Engineer: The target is an integrase from Chloroflexota, possibly just one domain of it: MYIRWVVRRHKNAEIANTNFHDAYLVESYRDERGQPRQRTIAYLGNIRQIGDEFPTIERELFLLRADRILESLPDLTESDRQEAREALRRKVPPLTRDEVIRAFTANLTWYRQWLEQNGCPLNDDELLSIVRTTRSGLEPI

The starting design is a 65-residue minibinder: DDFDFELMILFLFMFYFMQKAAKKIAKNGGSSEEKRKEIIEILKKAVSEAIEMVEEYIRRMRRQQ

Predicted starting complex, target first:
């Protein structure tokens, strides 16, 4: 059992320099005549590549969504799931600690600029209040 | 340290969902109060989605131990 990657160019790839990588979980078998065949067990999702890189948090989103699908497949052993996870991580590595810190700093700068551009500053206490209130609304009473 | 790291992950998911939603903001000349309400709703939705993702992230990290 292995991962097959299919690369698609974005419609406007010349403008955006963007490719999409689709991940398929595939198994090999022999048909009734002994011929080697492949079948797709599941589509695990996609990730875009901009230039030579996958965007940071999109790597984690891809891995989480692919793992959710692997967990949902009843015919896989845990060994099968682990092999698939390792294959996905070889192409789409998890974020390192340094990558998380750099991405957080860059996105915090974007967030503050975005609020200023829209004339709607929120301080840290207001942001934390929204986070806390939203968490309470998600849990049943 | 690990708490701070998980918090940074939460905010990264939140910022990602906010950036996607920000592309959909209407360009009309609504009042500053209407713009504030729209931004707060974007933030609430982004926080809700980010909380779900970070919970899955933590479960995945625990399985690796």

Where does it sit?

Analyst: Its two helices lie against a mostly helical site. The first meets the target's I57, L61 and the stretch from R97 to W114. The second meets the target's C120 to L138, then L61 to E71. All structures and binding outcomes here are computed, not measured. Each variant carries mutations in the binder and is compared with the baseline, the best design so far.

Engineer: How would you describe the impact of M8→W on binding?

Analyst: Strongly negative, the prediction says. M8, in the first helix, rests against target V100, I101 and F104. With tryptophan, no reliable bound arrangement emerges. The rigid indole may not fit where flexible methionine does.

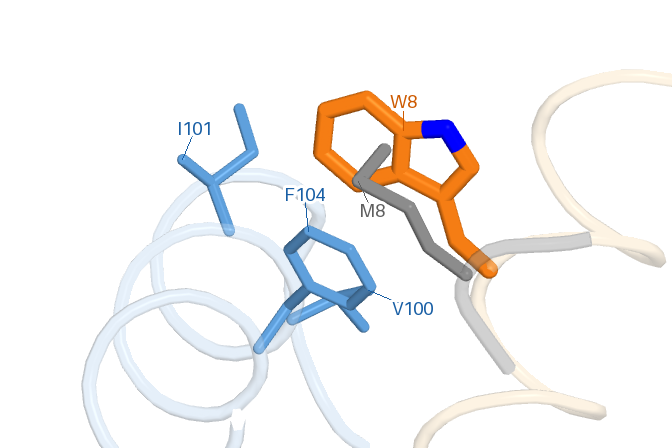
M8→W beside target V100, I101 and F104, with the old side chain gray, the new one orange and target residues blue. Each close-up shows one of several predicted models, with close polar atoms joined by dashes; only those that persist from model to model count as bonds in the text.

Engineer: How should K44→G rank against the baseline?

Analyst: Far below it in predicted binding. K44 only grazes target I130 and T134, and glycine still grazes T134, so contacts explain little. Glycine may destabilize the second helix.

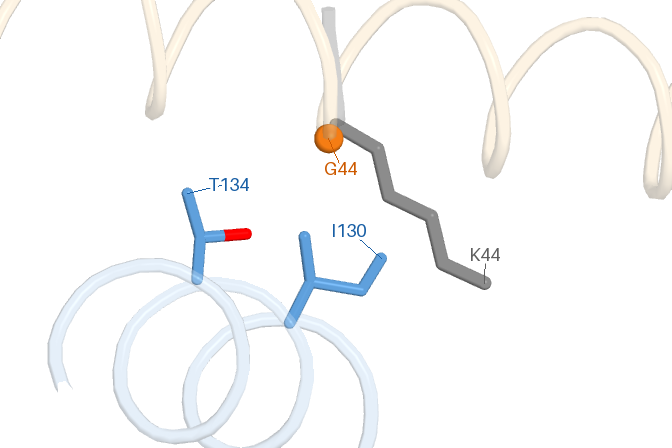
K44→G beside target I130 and T134.

Engineer: Is I9→V + M18→F expected to enhance or reduce affinity?

Analyst: It's expected to enhance it, so the pair becomes the baseline. Both first-helix positions keep their target partners: V100 for position 9, and W110, Y111 and W114 for position 18. Binder K35 gains a hydrogen bond to target N118, while binder Q19 loses one to N107. Phenylalanine plausibly suits that aromatic cluster, but neither mutation can be credited alone.

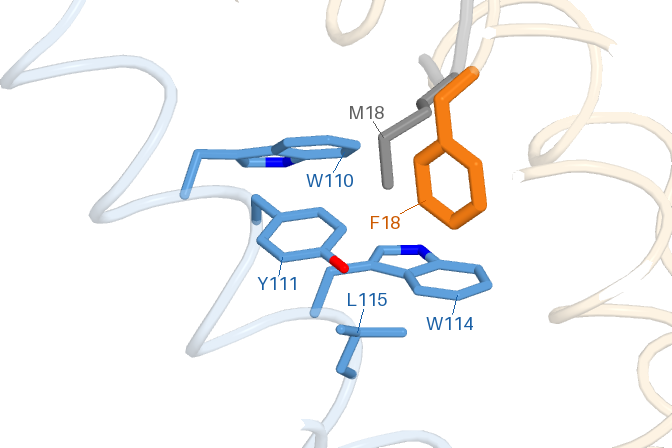
M18→F beside target W110, Y111, W114 and L115.

Engineer: My colleague thinks F15→S binds more poorly than the baseline. Is that true?

Analyst: The prediction agrees with your colleague. F15, midway along the first helix, lies against target F104, N107, L108 and Y111. Serine reaches only Y111, and its new hydrogen bond there apparently cannot replace the ring's packing.

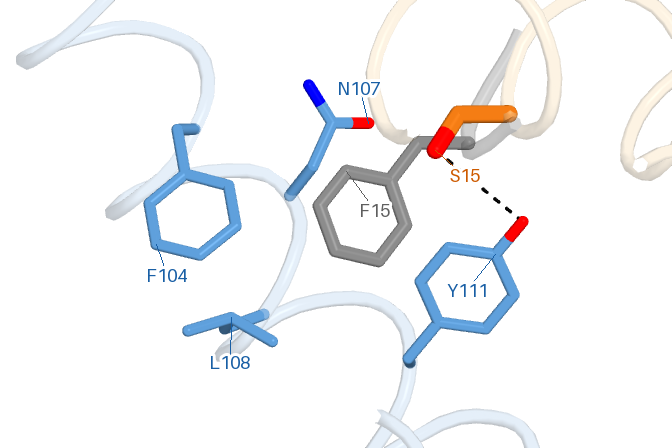
F15→S beside target F104, N107, L108 and Y111.

Engineer: Is binding better after F15→Y + E55→T, or not?

Analyst: It's predicted to be worse. Tyrosine keeps target N107, L108 and Y111 but loses F104. In the second helix, T55 removes a like-charge encounter with target E139 and makes no lasting contact. The added hydroxyl at 15 or threonine's weaker helix preference could be responsible.

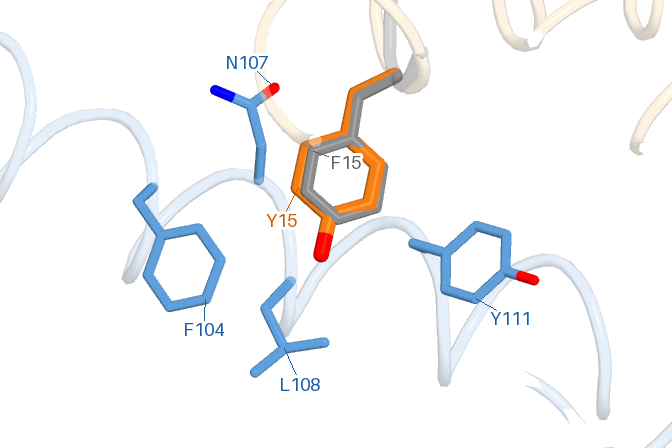
F15→Y beside target F104, N107, L108 and Y111.

Engineer: What impact does F11→Y have?

Analyst: Negligible, by prediction, so F11 stays. This first-helix ring contacts target F104, L127, L128 and V131. Tyrosine retains all but L128, suggesting that the ring does the work and a hydroxyl is tolerated.

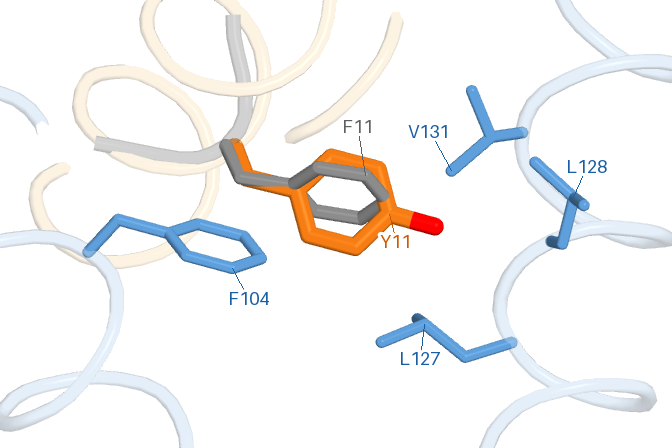
F11→Y beside target F104, L127, L128 and V131.

Engineer: Where does F15→A + Q19→K rank?

Analyst: Below the baseline in modelled binding. Alanine keeps target N107 and Y111 but gives up F104 and L108. Lysine, a turn further along, touches target W110 as glutamine does and adds a hydrogen bond to N107. That bond may be too little to offset the missing ring.

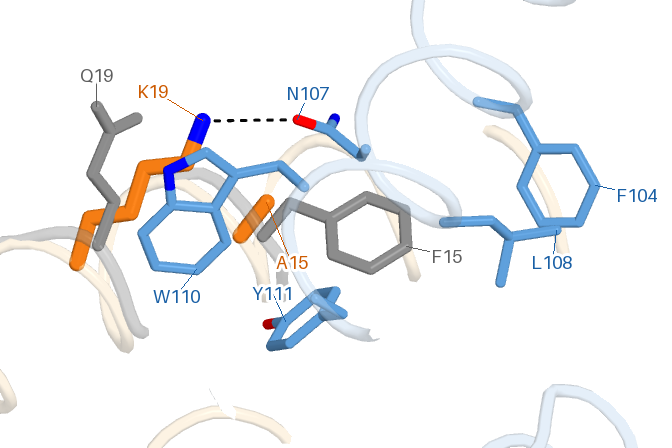
F15→A + Q19→K beside target F104, N107, L108, W110 and Y111.

Engineer: Should Y57→E raise or lower affinity?

Analyst: It's expected to lower it sharply. Binder Y57, late in the second helix, lies against target E60 and L64. Glutamate keeps L64 but sits near target D67, and binder R63 loses its salt bridge to D67. Replacing a ring with negative charge beside an acid probably costs packing and adds repulsion.

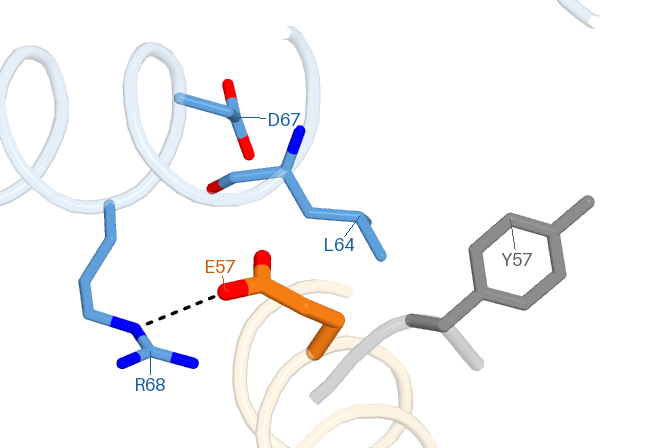
Y57→E beside target L64, D67 and R68, with the old binder laid onto the new pose.

Engineer: Is my colleague right that L12→F + I51→V weakens binding?

Analyst: Yes, as modelled. In the first helix, L12 meets target I57, V100, A103 and F104, and phenylalanine trades V100 and F104 for L95. In the second, I51 meets target T134, R135 and L138, and valine keeps only L138. The ring may be too bulky or the valine too short; the pair cannot tell us which.

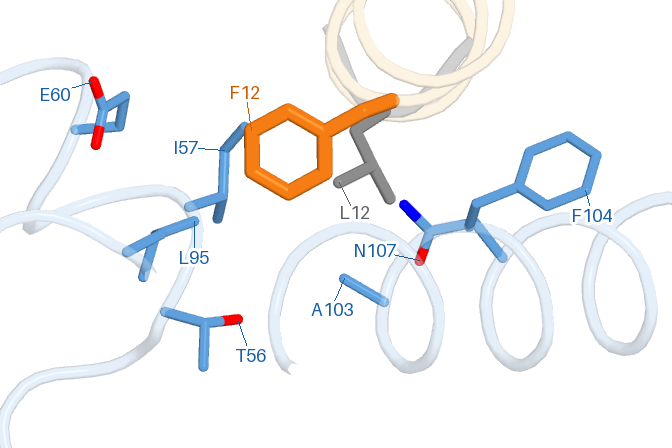
L12→F beside target T56, I57, E60, L95, A103, F104 and N107.

Engineer: Does L43→Y improve binding, or not?

Analyst: No, predicted binding falls. L43, in the second helix, touches target L127 and I130. Tyrosine keeps both, reaches Y111 and hydrogen-bonds to the L127 backbone. However, binder M14 loses target L127 and binder K35 loses its packing on N118, so the larger side chain may displace other parts of the interface.

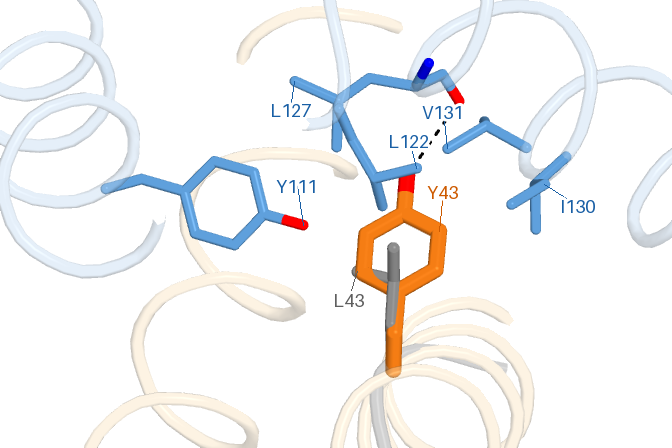
L43→Y beside target Y111, L122, L127, I130 and V131.

Engineer: What is the impact of F15→A alone?

Analyst: Strongly negative, as computed. Contact with target F104 and L108 goes again, and backbone hydrogen bonds to Y111 apparently don't compensate. The drop is larger than with Q19→K included, which suggests the lysine softens the loss in that setting.

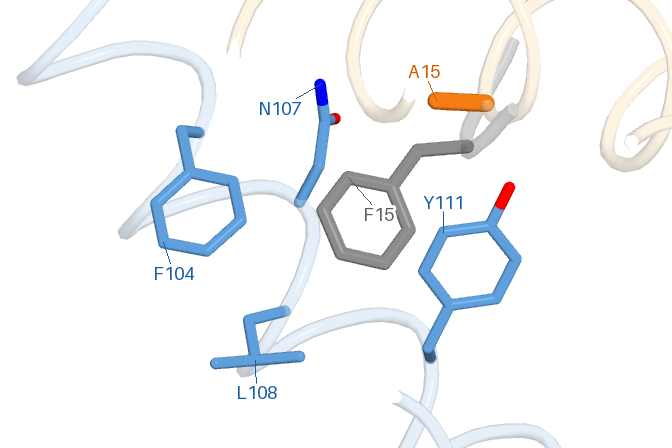
F15→A beside target F104, N107, L108 and Y111.

Engineer: How does I39→F compare with the baseline?

Analyst: Its predicted binding ranks far below. I39, early in the second helix, sits against target W114 and loop residue C120. Phenylalanine keeps W114 and exchanges C120 for L115, P121 and L122. Meanwhile binder V9, L12 and F13 lose target V100, F104 and E60, respectively. The ring may wedge the binder out of position.

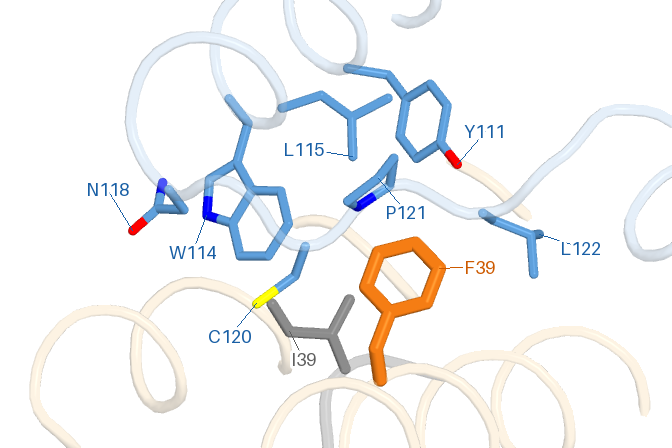
I39→F beside target Y111, W114, L115, N118, C120, P121 and L122.

Engineer: Is F11→V likely to enhance or reduce affinity?

Analyst: It's expected to reduce it. Valine keeps target F104 but falls short of L127, L128 and V131. Since tyrosine is tolerated, this position seems to need a ring's reach to span the hydrophobic patch.

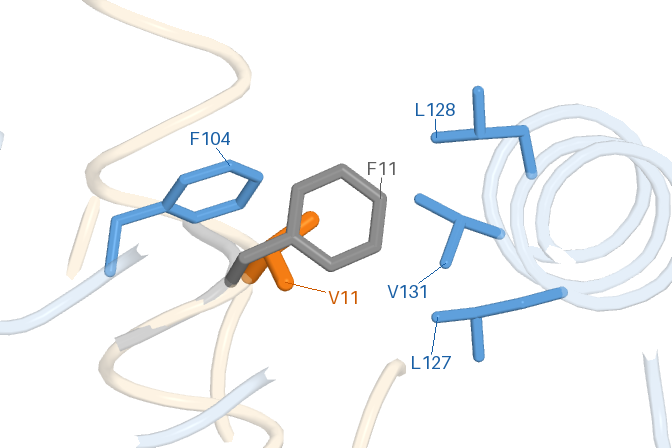
F11→V beside target F104, L127, L128 and V131.

Engineer: My colleague suspects Y16→K binds less well. What's your opinion?

Analyst: The prediction supports that. Y16, in the first helix, covers target I57, E58 and L61. Lysine forms a salt bridge with E58 and keeps L61, but loses I57. The charge pair seems worth less than the ring's broad contact.

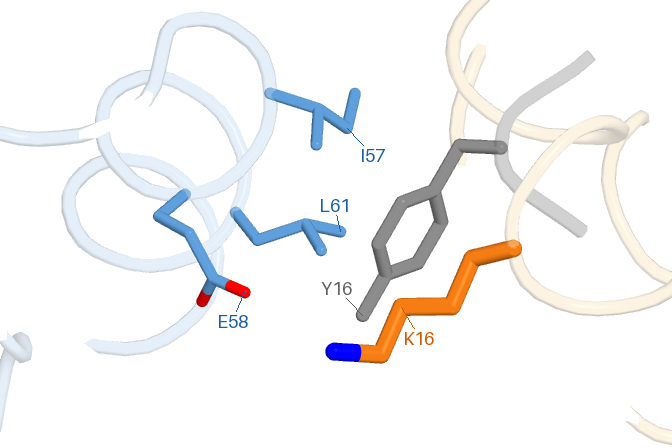
Y16→K beside target I57, E58 and L61.

Engineer: Is binding any better with F15→P?

Analyst: It's modelled as worse. Proline retains only target Y111, and binder V9 and L12 both lose target V100. Proline is short and lacks the backbone NH that a helix needs, so it may disturb both packing and shape.

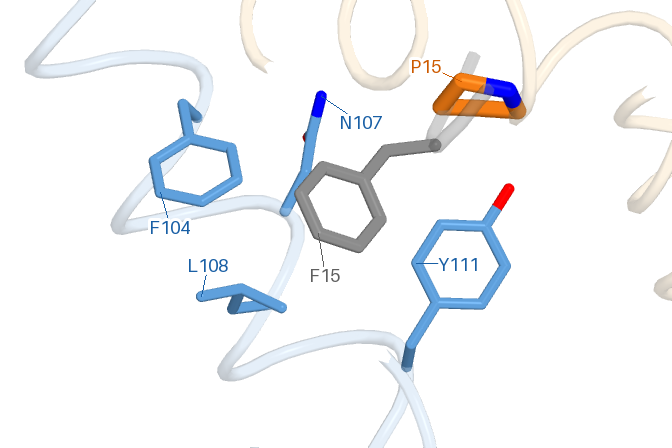
F15→P beside target F104, N107, L108 and Y111.

Engineer: How would you describe the effect of F15→R?

Analyst: Negligible in the prediction, so F15 stays. Arginine loses target F104 and L108, but lies against N107, W110 and Y111 and hydrogen-bonds to N107. Binder F11 picks up target L108 and Y111. Arginine's length and flat polar end may offer an alternative fit that the small replacements cannot.

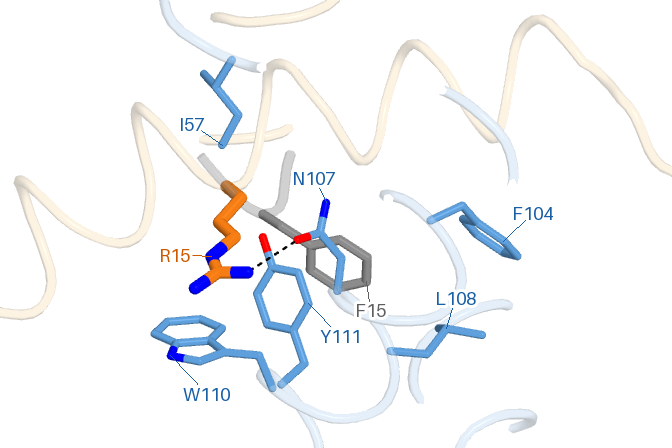
F15→R beside target I57, F104, N107, L108, W110 and Y111.

Engineer: Where would F13→I + R60→L rank?

Analyst: Far below the baseline in computed binding. F13, in the first helix, contacts target I57, E60, L61 and L64, while isoleucine keeps only L61. Binder R60, late in the second helix, forms a salt bridge with target E60 and rests on L64, though near positive R89. Leucine merely brushes target L64 and D67. Both mutations thin out the same patch, and either could drive the loss.

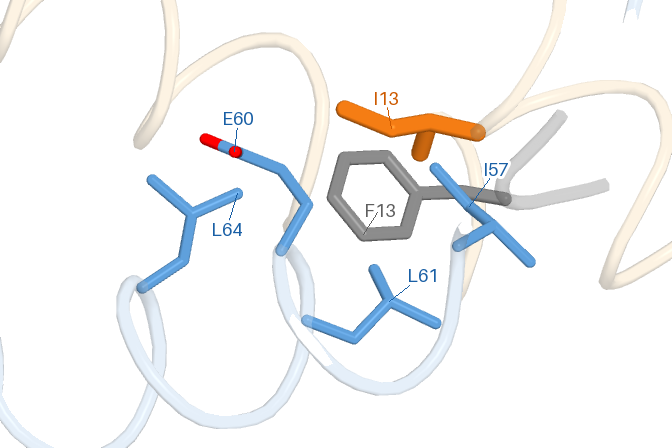
F13→I beside target I57, E60, L61 and L64.

Engineer: Would L43→I enhance or reduce affinity?

Analyst: It's expected to do neither, and L43 stays. Isoleucine keeps target I130 and swaps L127 for Y111. Taken with the tyrosine variant, this suggests that size matters more here than branching.

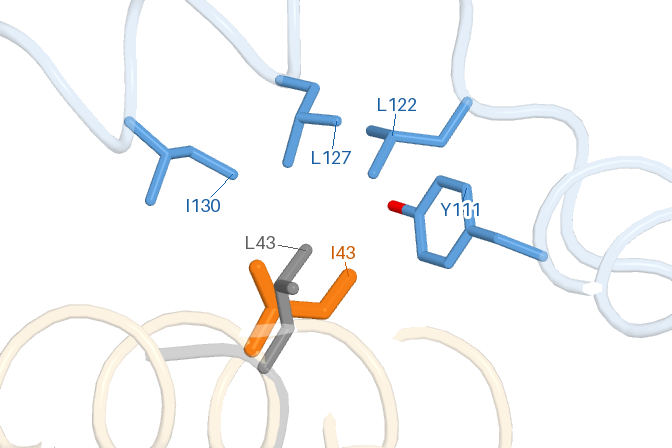
L43→I beside target Y111, L122, L127 and I130.

Engineer: Is it true, as my colleague thinks, that L12→N binds more poorly?

Analyst: No, it's predicted to bind more strongly and becomes the baseline. Asparagine keeps leucine's packing against target I57, A103 and F104. It gives up packing on V100 but hydrogen-bonds to N107 and to the backbone of V100 and F104. An amide of about leucine's size apparently finds polar partners within this largely hydrophobic patch.

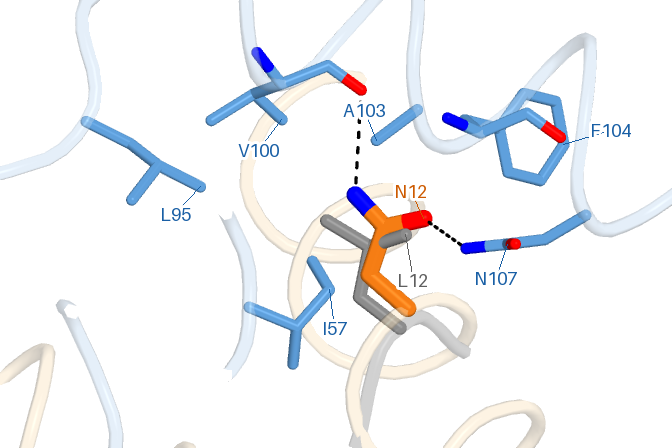
L12→N beside target I57, L95, V100, A103, F104 and N107.

Engineer: Which design comes out best overall?

Analyst: The one with I9→V + L12→N + M18→F. It is predicted to bind better than the start, with a confidently modelled interface: DDFDFELMVLFNFMFYFFQKAAKKIAKNGGSSEEKRKEIIEILKKAVSEAIEMVEEYIRRMRRQQ

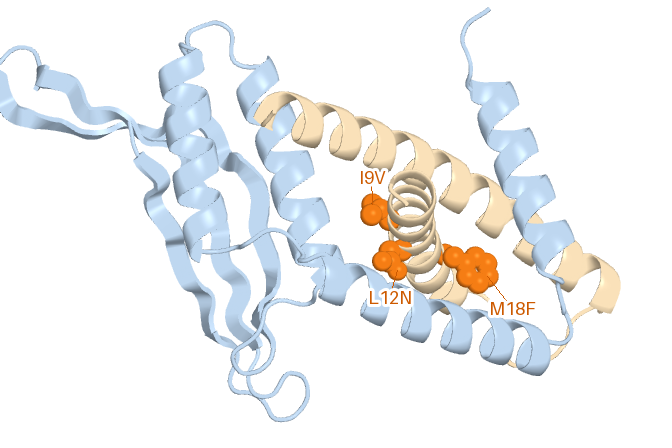
The whole final complex, with the target pale blue, the binder pale orange and side chains that differ from the start as orange spheres.

Engineer: So what does this target want from a binder?

Analyst: The predictions favor an aromatic-rich first helix. Position 11 takes phenylalanine or tyrosine to span target F104, L127 and V131. Position 15 takes phenylalanine, or arginine about equally, against target N107 and Y111. Y16 covers target I57 and L61, and position 12 favors asparagine, which bonds to target N107 and nearby backbone. F13 and F18 also sit well, though their evidence comes from paired mutations.

On the second helix, they favor medium aliphatic side chains: isoleucine at 39 by target W114, and leucine or isoleucine at 43 by target I130. Further along, they favor keeping Y57 against target L64.

They argue against bulky rings at 8, 39 and 43, small side chains at 11 and 15, lysine at 16, glycine at 44 and glutamate at 57. New polar contacts seem most useful when the surrounding packing survives.